# Fitting a minibinder to the sheet of a polyketide cyclase

A tryptophan stands out from a β-sheet of the polyketide cyclase from Vibrio ishigakensis, on a face it shares with a phenylalanine, a histidine and several small residues. A 72-residue minibinder lays its own strands across this face.

Target sequence: MLELGAKELIQSLDNLMYDFDLEKISGFIDHNFAPNAKIQLAHPFETLSNPQALAYEVYQPLLEAVPDLEKRTYISMAGEARGACWVGVAGYYTGSFLEPWLDIPPTGHQMSMRFHEFYRIEDNKVVEVQALWDIPQLMMQAGGLAYGAKSRLGVEPASTSLERWLGSGY

Starting binder: MIVYEGRPNGFYRVVVDLDDGDGAWASALYDLETDRLIMAMAMVDGEEIDTDDLPDDATPEEAEAWFLERLR

Predicted structure:
């Protein structure tokens, strides 16, 4: 089944992120992502210029800050919409926050950062990623600036809450 | 709390974070071209909530209400 195979593909990627081996992750991306795959992450990353940026511009700096980084996926599901196969995963990135990341000062303690990631799969390759990471939660854990009006369940027609979770001017 | 983001490909994410101290959260992916829900994920206290009953024509506001109703 396409959906079962798509879930297994993303589970294989997530398994590499339990040990967080960047070379294996980069190899996975080379083999299993379309070369022009659209990868949209949360602010401040937004749209990546190419799939390998996920490994070397996104995960590598995070791993340098959190040397024991693990991705712990608690929900995995697949579905189809408008002829596209999607895999959704949600869970937490966890580890010891030991060096600055995104100018967030390290705590020397355990961190967790909730993620919600949606992968579009065509012909057994990732062609699109749509992800939200709760970077404001990490800032709160680090004792950084709290957003004055943190949105939890607000529905704001035609707007983004708290400037996409990362307000300016902490 | 629902976070909306516009995307050039016509998709966006909705994240619902229910601060009840028990780790309740949800997210949904919408197709902006058809105004249809693609999928939703929800968890309360480490237990995945079955989202199959959420209608694919639910608005983000209706999805939020649906998630809130399923809190323990």
């Amino acid at each position: 089944m396409l959906e079962l195979g798509a879930k297994e593909l993303i589970q294989s990627l997530d398994n590499l992120m339990y040990d967080f081996d960047l070379e294996k992750i980069s190899g996975f991306i080379d083999h299993n992502f379309a070369p022009n795959a659209k990868i949209q992450l949360a602010h401040p990353f937004e749209t990546l210029s190419n799939p390998q940026a996920l490994a070397y511009e996104v995960y590598q700096p995070l791993l340098e800050a959190v040397p024991d980084l693990e991705k712990r996926t608690y929900i995995s599901m697949a579905g189809e919409a408008r002829g596209a196969c999607w895999v959704g995963v949600a869970g937490y990135y966890t580890g010891s926050f030991l060096e600055p990341w995104l100018d967030i000062p390290p705590t020397g303690h355990q961190m967790s950062m909730r993620f919600h990631e949606f992968y579009r799969i065509e012909d057994n390759k990732v062609v699109e990623v749509q992800a939200l990471w709760d970077i404001p939660q990490l800032m709160m854990q680090a004792g950084g600036l709290a957003y004055g009006a943190k949105s939890r369940l607000g529905v704001e027609p035609a707007s983004t809450s708290l400037e996409r979770w990362l307000g300016s001017g902490y | 709390m629902i976070v909306y983001e516009g995307r050039p490909n016509g998709f966006y994410r909705v994240v619902v974070d229910l601060d009840d101290g028990d780790g309740a959260w949800a997210s949904a992916l919408y197709d902006l071209e058809t105004d249809r829900l693609i999928m939703a994920m929800a968890m309360v206290d480490g237990e995945e909530i079955d989202t199959d009953d959420l209608p694919d024509d639910a608005t983000p506001e209706e999805a939020e209400a649906w998630f809130l109703e399923r809190l323990r």

All structures and outcomes here come from computational predictions assessed at the interface, and none is measured. Each variant is compared with its parent, the best design up to that point.

## The central sheet and the rim at target R82

R13Y/E64H ranks about level with the parent. Binder R13 lies against target F118, Q130 and L132 and hydrogen-bonds to the backbone of A131. In a shifted pose, tyrosine gives up F118 and A131 but stays against Q130 and L132 and forms a hydrogen bond with Q130, which may be an even trade. Binder position 64, in the helix, has no lasting contact with either side chain. The parent is kept.

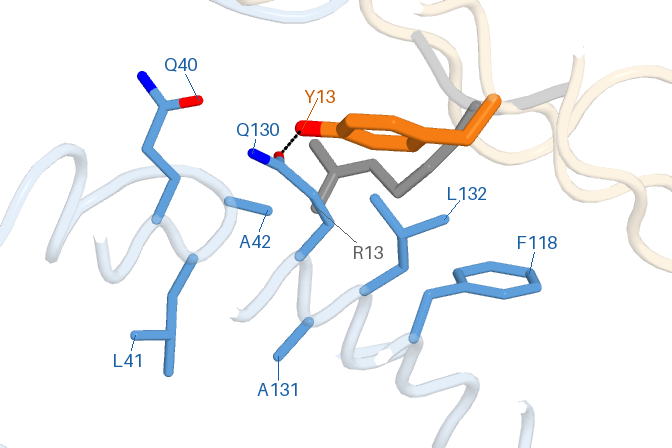
R13Y, with the old side chain in gray, the new one in orange and target residues, including F118, Q130, A131 and L132, in blue. In every panel, a dashed line is a polar contact in that particular model; only those that persist from model to model count as bonds in the text.

V15I/M39G is a far poorer predicted binder. In the parent, binder V15 meets target H116 and L132, while binder M39 spreads over target M77, A78, W86, V87 and F118. The variant cannot be placed reliably on the target. Glycine removes a long hydrophobic side chain from the middle of the interface, a likely cause, although the added bulk at position 15 could contribute.

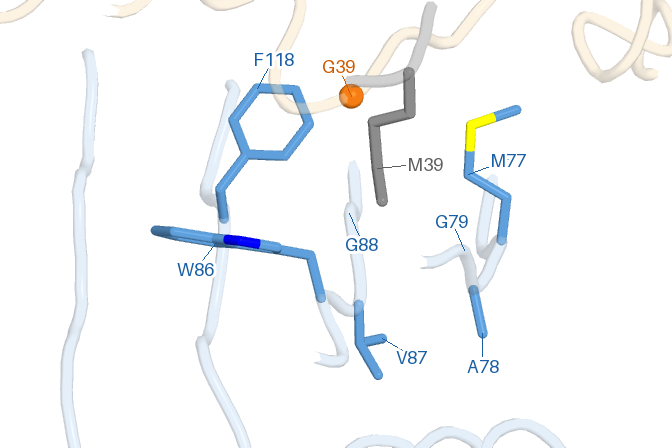
M39G among target residues including M77, W86, V87 and F118.

A42Q/E48D comes out far behind. Binder A42 only grazes target I75, and binder E48 rests against the same residue. Glutamine adds polar bulk and aspartate shortens the reach of the side chain, and together they leave the binding geometry uncertain. Such modest original contacts do not explain so large a loss.

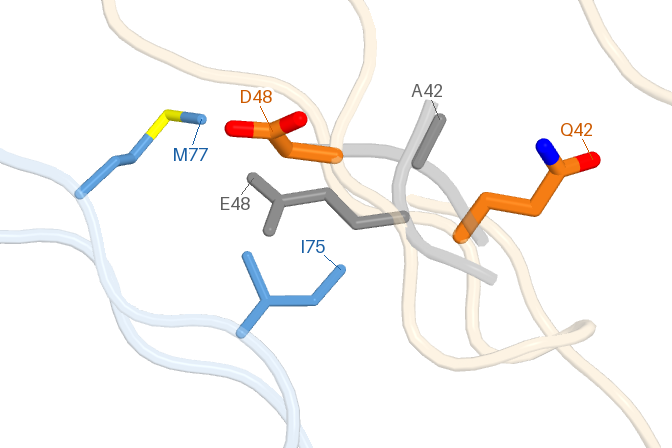
E48D and A42Q near target I75 and M77, with the variant laid onto the parent's pose.

Y4L/D31E ranks worse. Binder Y4 has no stable partner, and leucine merely brushes target R164. Binder D31 both lies against target R82 and forms a salt bridge with it, whereas the longer glutamate keeps only the bridge. As the pose moves, binder E33 loses R82, and binder N9 trades target E128 for Q40 and Q130. Conserving a charge may not conserve the geometry around it, though the two substitutions cannot be separated.

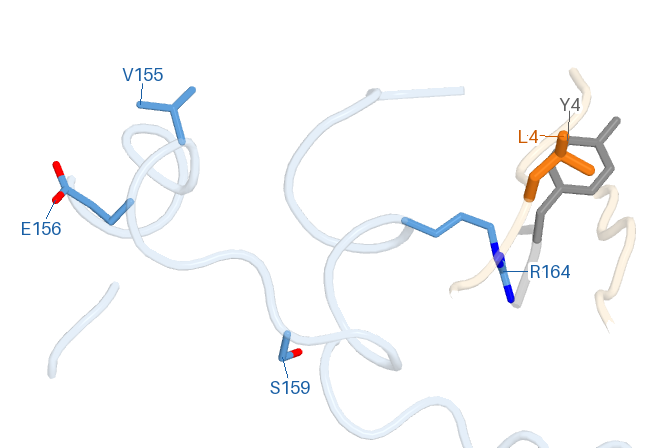
Y4L with target V155, E156, S159 and R164.

F11E/T51Y is a poorer predicted binder. The ring of binder F11 sits against target R82 and W86, but glutamate hardly reaches R82, despite its complementary charge. Binder position 51 loses a faint contact with target M77, and binder R13 slips off target L132. Losing the aromatic surface beside the target's tryptophan is a plausible explanation.

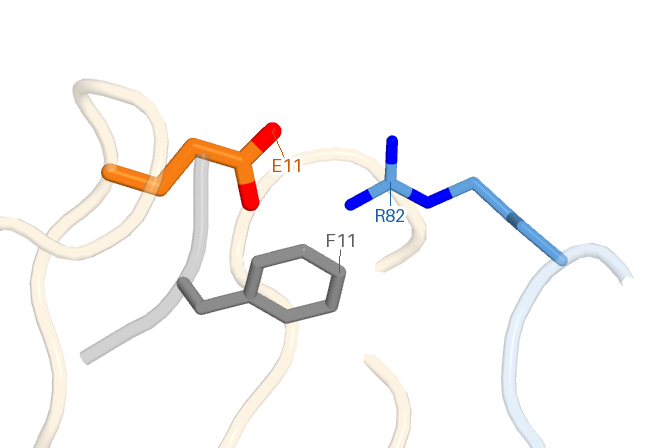
F11E beside target R82, with the parent laid onto the new pose.

I38V, on its own, comes out behind. Binder I38, on strand 4, touches target A81 and W86, and with valine the prediction settles on no dependable arrangement. The shorter side chain may fill this spot less well in the present pose, but there are no new contacts against which to check that idea.

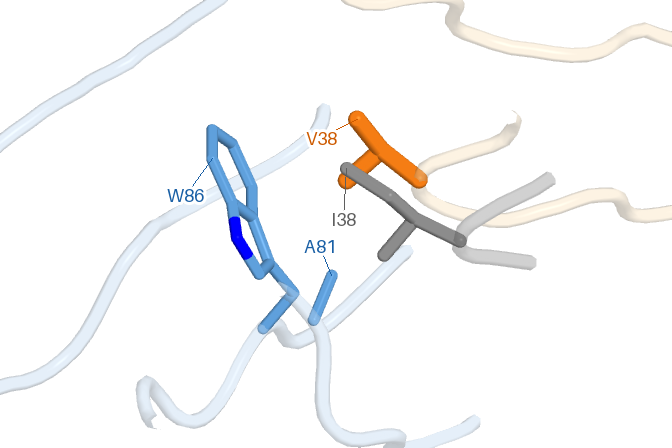
I38V next to target A81 and W86.

## Around target H116 and F118

S27L/L68I ranks worse than the parent, which is still the starting design. Binder S27, on strand 3, hydrogen-bonds to target H116. Leucine touches both H116 and F118 but cannot make that bond, and the binder shifts, with its L29 leaving target W86 and its N9 losing the bond to target E128. Binder position 68 stays clear of the target. The added hydrophobic contact seems not to repay these losses.

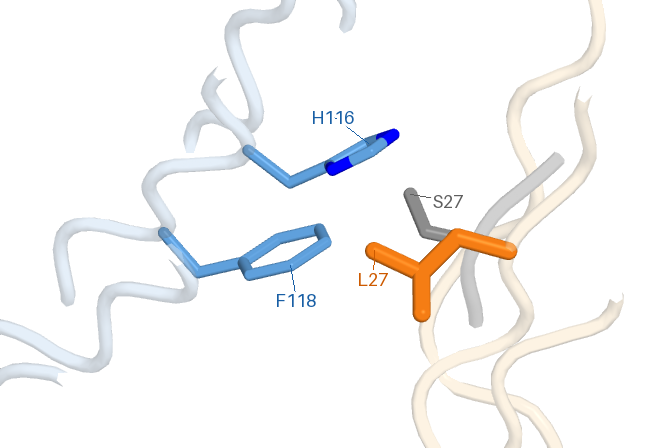
S27L facing target H116 and F118.

D31N/A40G ranks far worse. Asparagine removes the charge that pairs binder D31 with target R82. Binder A40 only skims target M77, but glycine tends to loosen a β-strand, and this strand carries binder M39 and M41. Either effect could explain why the variant has no trustworthy placement.

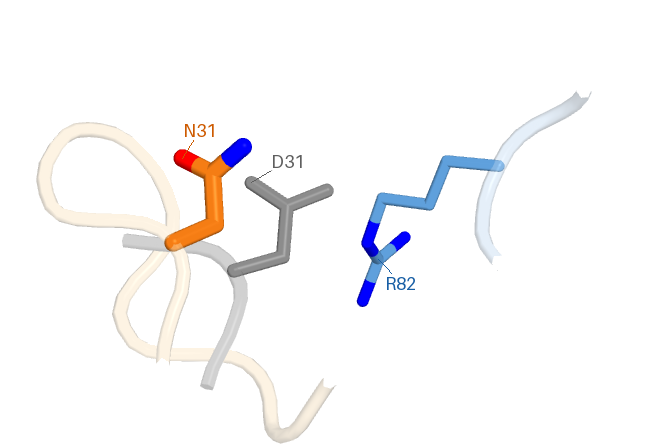
D31N alongside target R82.

S27V/M41I is a much poorer predicted binder. Valine lacks the hydroxyl that binder S27 offers target H116. Binder M41 stretches across target I75, M77, G88, V89, A90 and F118, where small residues probably leave room for a long, flexible chain. The stiffer, β-branched isoleucine may fit less well, but the modelled complex is too uncertain to show this, and either substitution could be responsible.

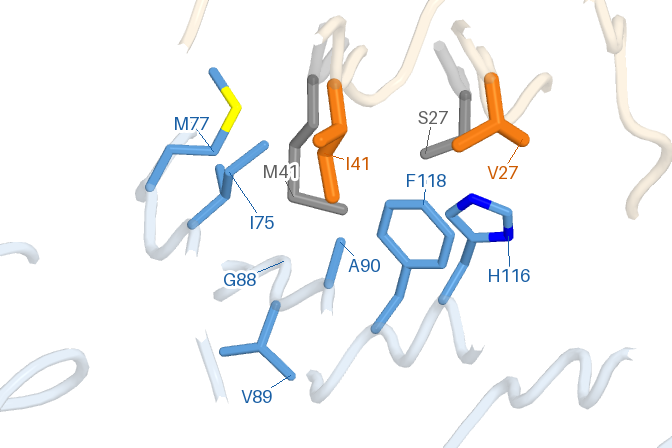
M41I and S27V with target residues including I75, M77, G88, A90, H116 and F118.

S27Y/I38V falls far behind in the prediction. It puts a large ring where binder S27 meets target H116, and shortens the side chain facing target A81 and W86. No reliable pose emerges. Because I38V alone costs less on this same parent, the tyrosine probably adds harm of its own, perhaps by crowding the two sheets.

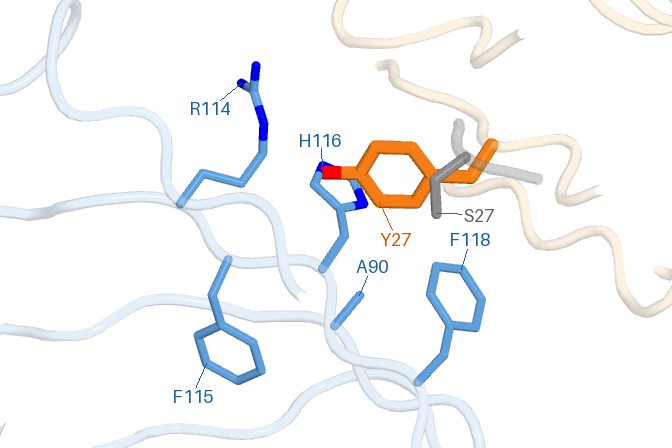
S27Y near target A90, R114, H116 and F118, with the variant laid onto the parent's pose.

S27N alone ranks far worse. Asparagine can form hydrogen bonds, yet putting it opposite target H116 leaves the binder without a well-defined position. This variant isolates position 27 and shows that polarity is not enough. Taken with the leucine, valine and tyrosine variants, it suggests that the site suits serine's combination of small size and a well-placed hydroxyl.

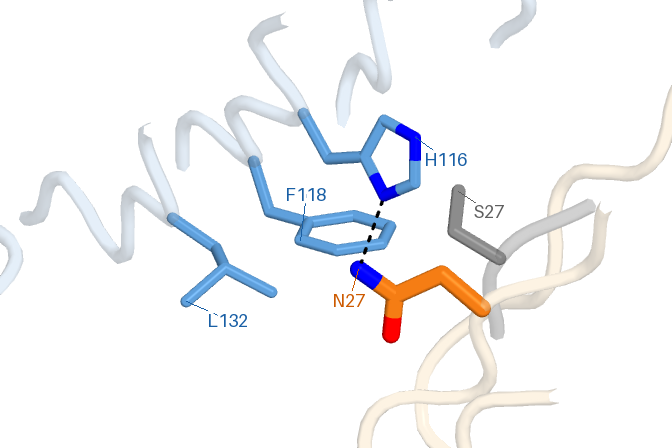
S27N with target H116, F118 and L132.

L29M/M43L comes out behind. Both positions keep their partners: target W86 and F118 for binder residue 29, and target Y74 and I75 for residue 43. The pose moves, however, parting binder E33 from target R82 and redirecting binder N9 from target E128 to Q40 and Q130. Swaps between similar hydrophobic residues can apparently disturb polar contacts some distance away.

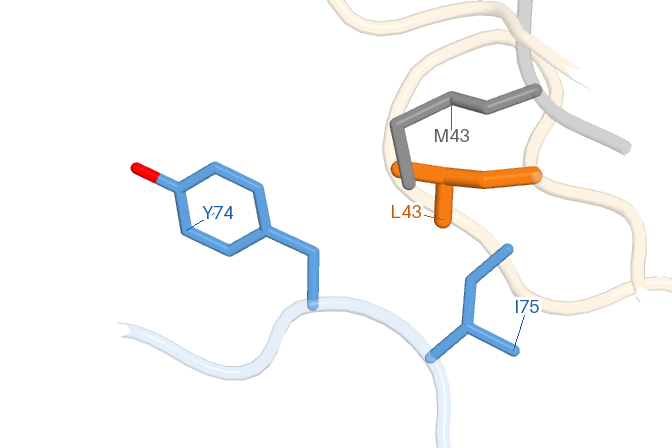
M43L against target Y74 and I75.

## The edge at target Y92 and R114

G23D is a better predicted binder. Binder G23, in the loop before strand 3, has no steady hold on the target. Aspartate forms a salt bridge with target R114 and lies against Y92, hydrogen-bonding to it, while the adjusted pose brings binder F11 to target R120. A carboxylate suits both the arginine's charge and the tyrosine's hydroxyl, which probably accounts for the gain. This variant becomes the parent.

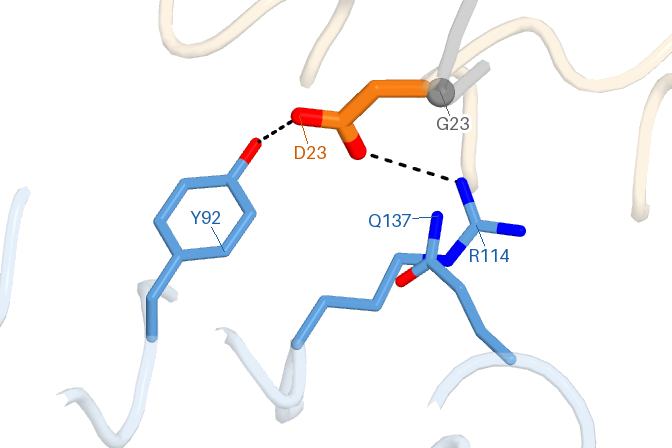
G23D with target Y92, R114 and Q137, with the earlier binder laid onto the new pose.

M1Y/T51Y ranks far worse than this new parent. Binder residue 1 exchanges a glancing contact with target Y170 for equally light ones with L153, G154 and A158, and binder residue 51 no longer reaches target M77. In the shifted pose, binder D23 loses its hydrogen bond to target Y92, binder G10 its backbone bond to target R82, and binder F11 its contact with target R120. Binder D22 picks up Y92 and R114, so the contacts only partly explain the size of the drop.

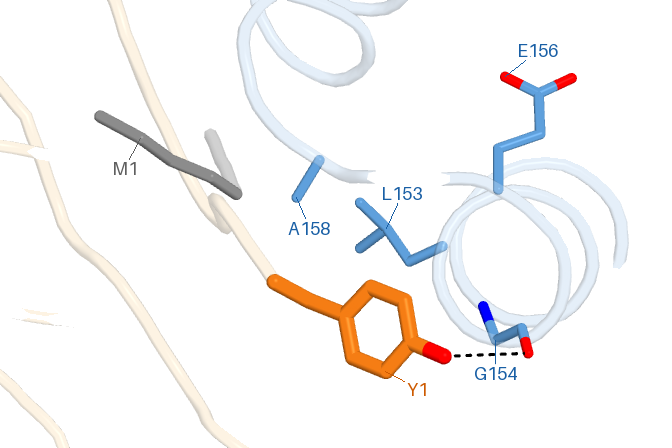
M1Y near target L153, G154, E156 and A158, with the parent laid onto the new pose.

A24D is a poorer predicted binder. Binder A24, on strand 3, lightly touches target R114, but aspartate makes no lasting contact at all. The binder moves, gaining some contacts while its G10 loses target R82 and its R13 loses target F118. An acid near an arginine seems useful only if it can reach it, and this one also adds charge beside binder D22 and D23.

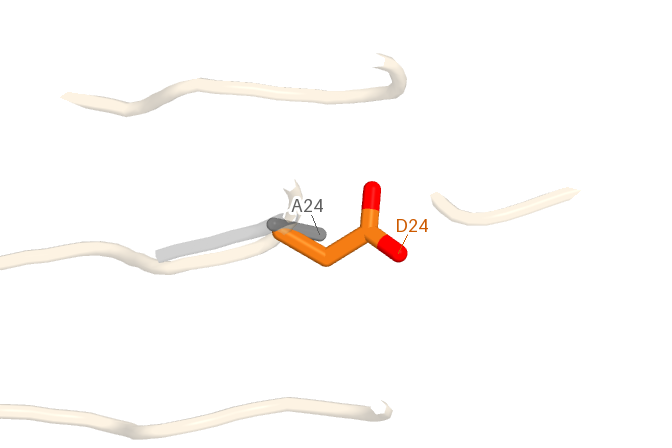
A24D, with the parent laid onto the new pose and no target residue close enough to draw.

## The strands facing target Q130

P8V/A42F comes out ahead. Binder P8 has no steady contact in the current parent, whereas valine settles against target K38 and Q130. Binder F42, like the alanine before it, only grazes target I75. Elsewhere, binder N9 gains a backbone hydrogen bond to target R82, and binder R13 moves its hydrogen bond from target A131 to Q130. Valine suits a strand better than proline does, making position 8 the likelier source of the gain, though no variant isolates it. Both substitutions are carried forward.

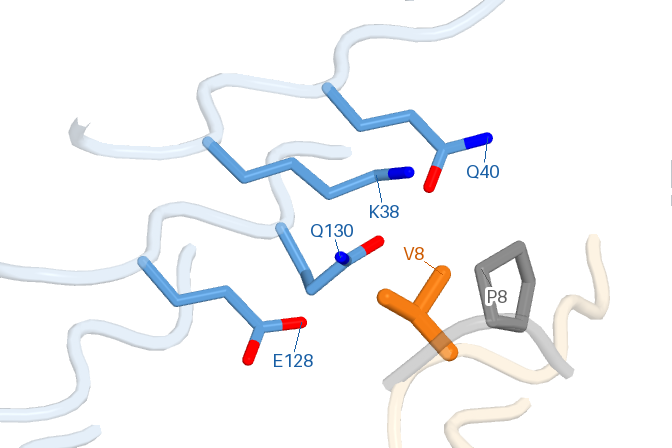
P8V with target K38, Q40, E128 and Q130.

R7E/I38V ranks better. Binder position 7 has no stable target contact before or after, and binder V38 meets target G79, A81 and W86 just as isoleucine does. What changes is the pose: binder V8 leaves target K38 for Q40 and gains a backbone hydrogen bond to Q130, binder V15 meets target H116, and binder N9 loses its bond to target R82. I38V alone ranks worse in the starting design, so the difference may lie in R7E or in the substitutions acquired since. The local contacts do not settle it. The pair joins the parent.

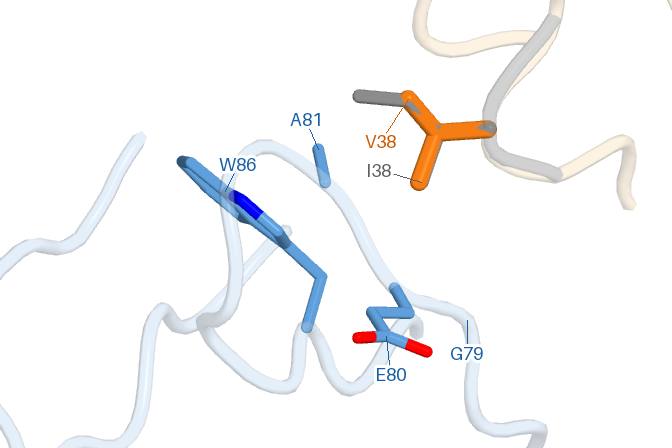
I38V with target G79, E80, A81 and W86, with the earlier binder laid onto the new pose.

R13M/D22Y comes out about even. Methionine gives up the hydrogen bond from binder R13 to target Q130 but lies along H116, F118, Q130 and A131. Binder D22, which in this parent hydrogen-bonds to target Y92 and pairs with R114, becomes a tyrosine that scarcely reaches R114, and binder D17 loses its salt bridge there too. New nonpolar contact may offset the polar losses, so neither substitution can be assumed neutral alone. The parent is retained.

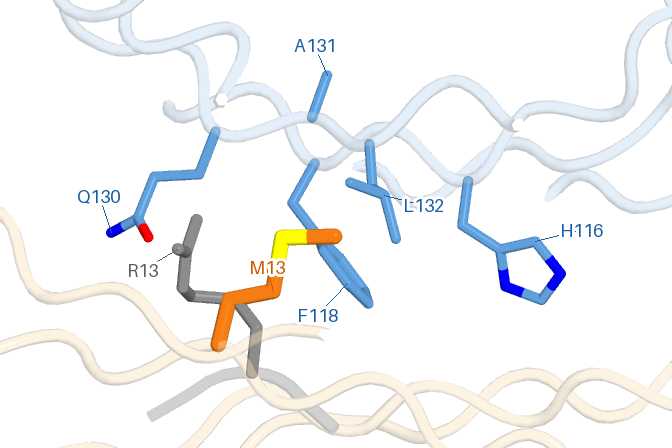
R13M among target H116, F118, Q130, A131 and L132.

## The interface as a whole

The best design overall carries R7E/P8V/G23D/I38V/A42F. It is a far better predicted binder than the starting design, and its interface is modelled with confidence.

Final binder: MIVYEGEVNGFYRVVVDLDDGDDAWASALYDLETDRLVMAMFMVDGEEIDTDDLPDDATPEEAEAWFLERLR

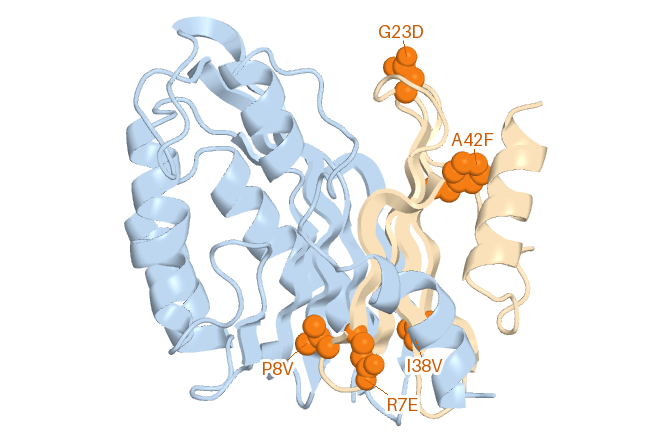
The final complex, with the target in pale blue, the binder in pale orange and side chains that differ from the start as orange spheres.

The predictions favor a hydrophobic center, with flexible methionines at binder positions 39 and 41 over target M77, G88 and F118. Around them, binder F11, L29 and an aliphatic residue at 38 meet target W86, while binder W25 spans target I75, Y92 and H116. Opposite that histidine, serine at position 27 ranks above every variant that replaces it.

At the edges, the predictions favor acids that reach the target's arginines: binder D31 and E33 for R82, and binder D17 and an acidic loop at 22 and 23 for R114 and nearby Y92. D23 makes the loop's contacts when first introduced, while D22 holds them in the final model. Valine at binder position 8 adds side-chain and backbone contact with target Q130.

The variants that rank worse, many of them paired substitutions, caution against glycine in strand 4, reshaping the central methionines, enlarging residue 27, removing the ring at 11, altering the aspartate at 31 and placing an acid at 24. Even a conservative substitution can move the whole predicted pose, so each is best judged in the parent that will carry it.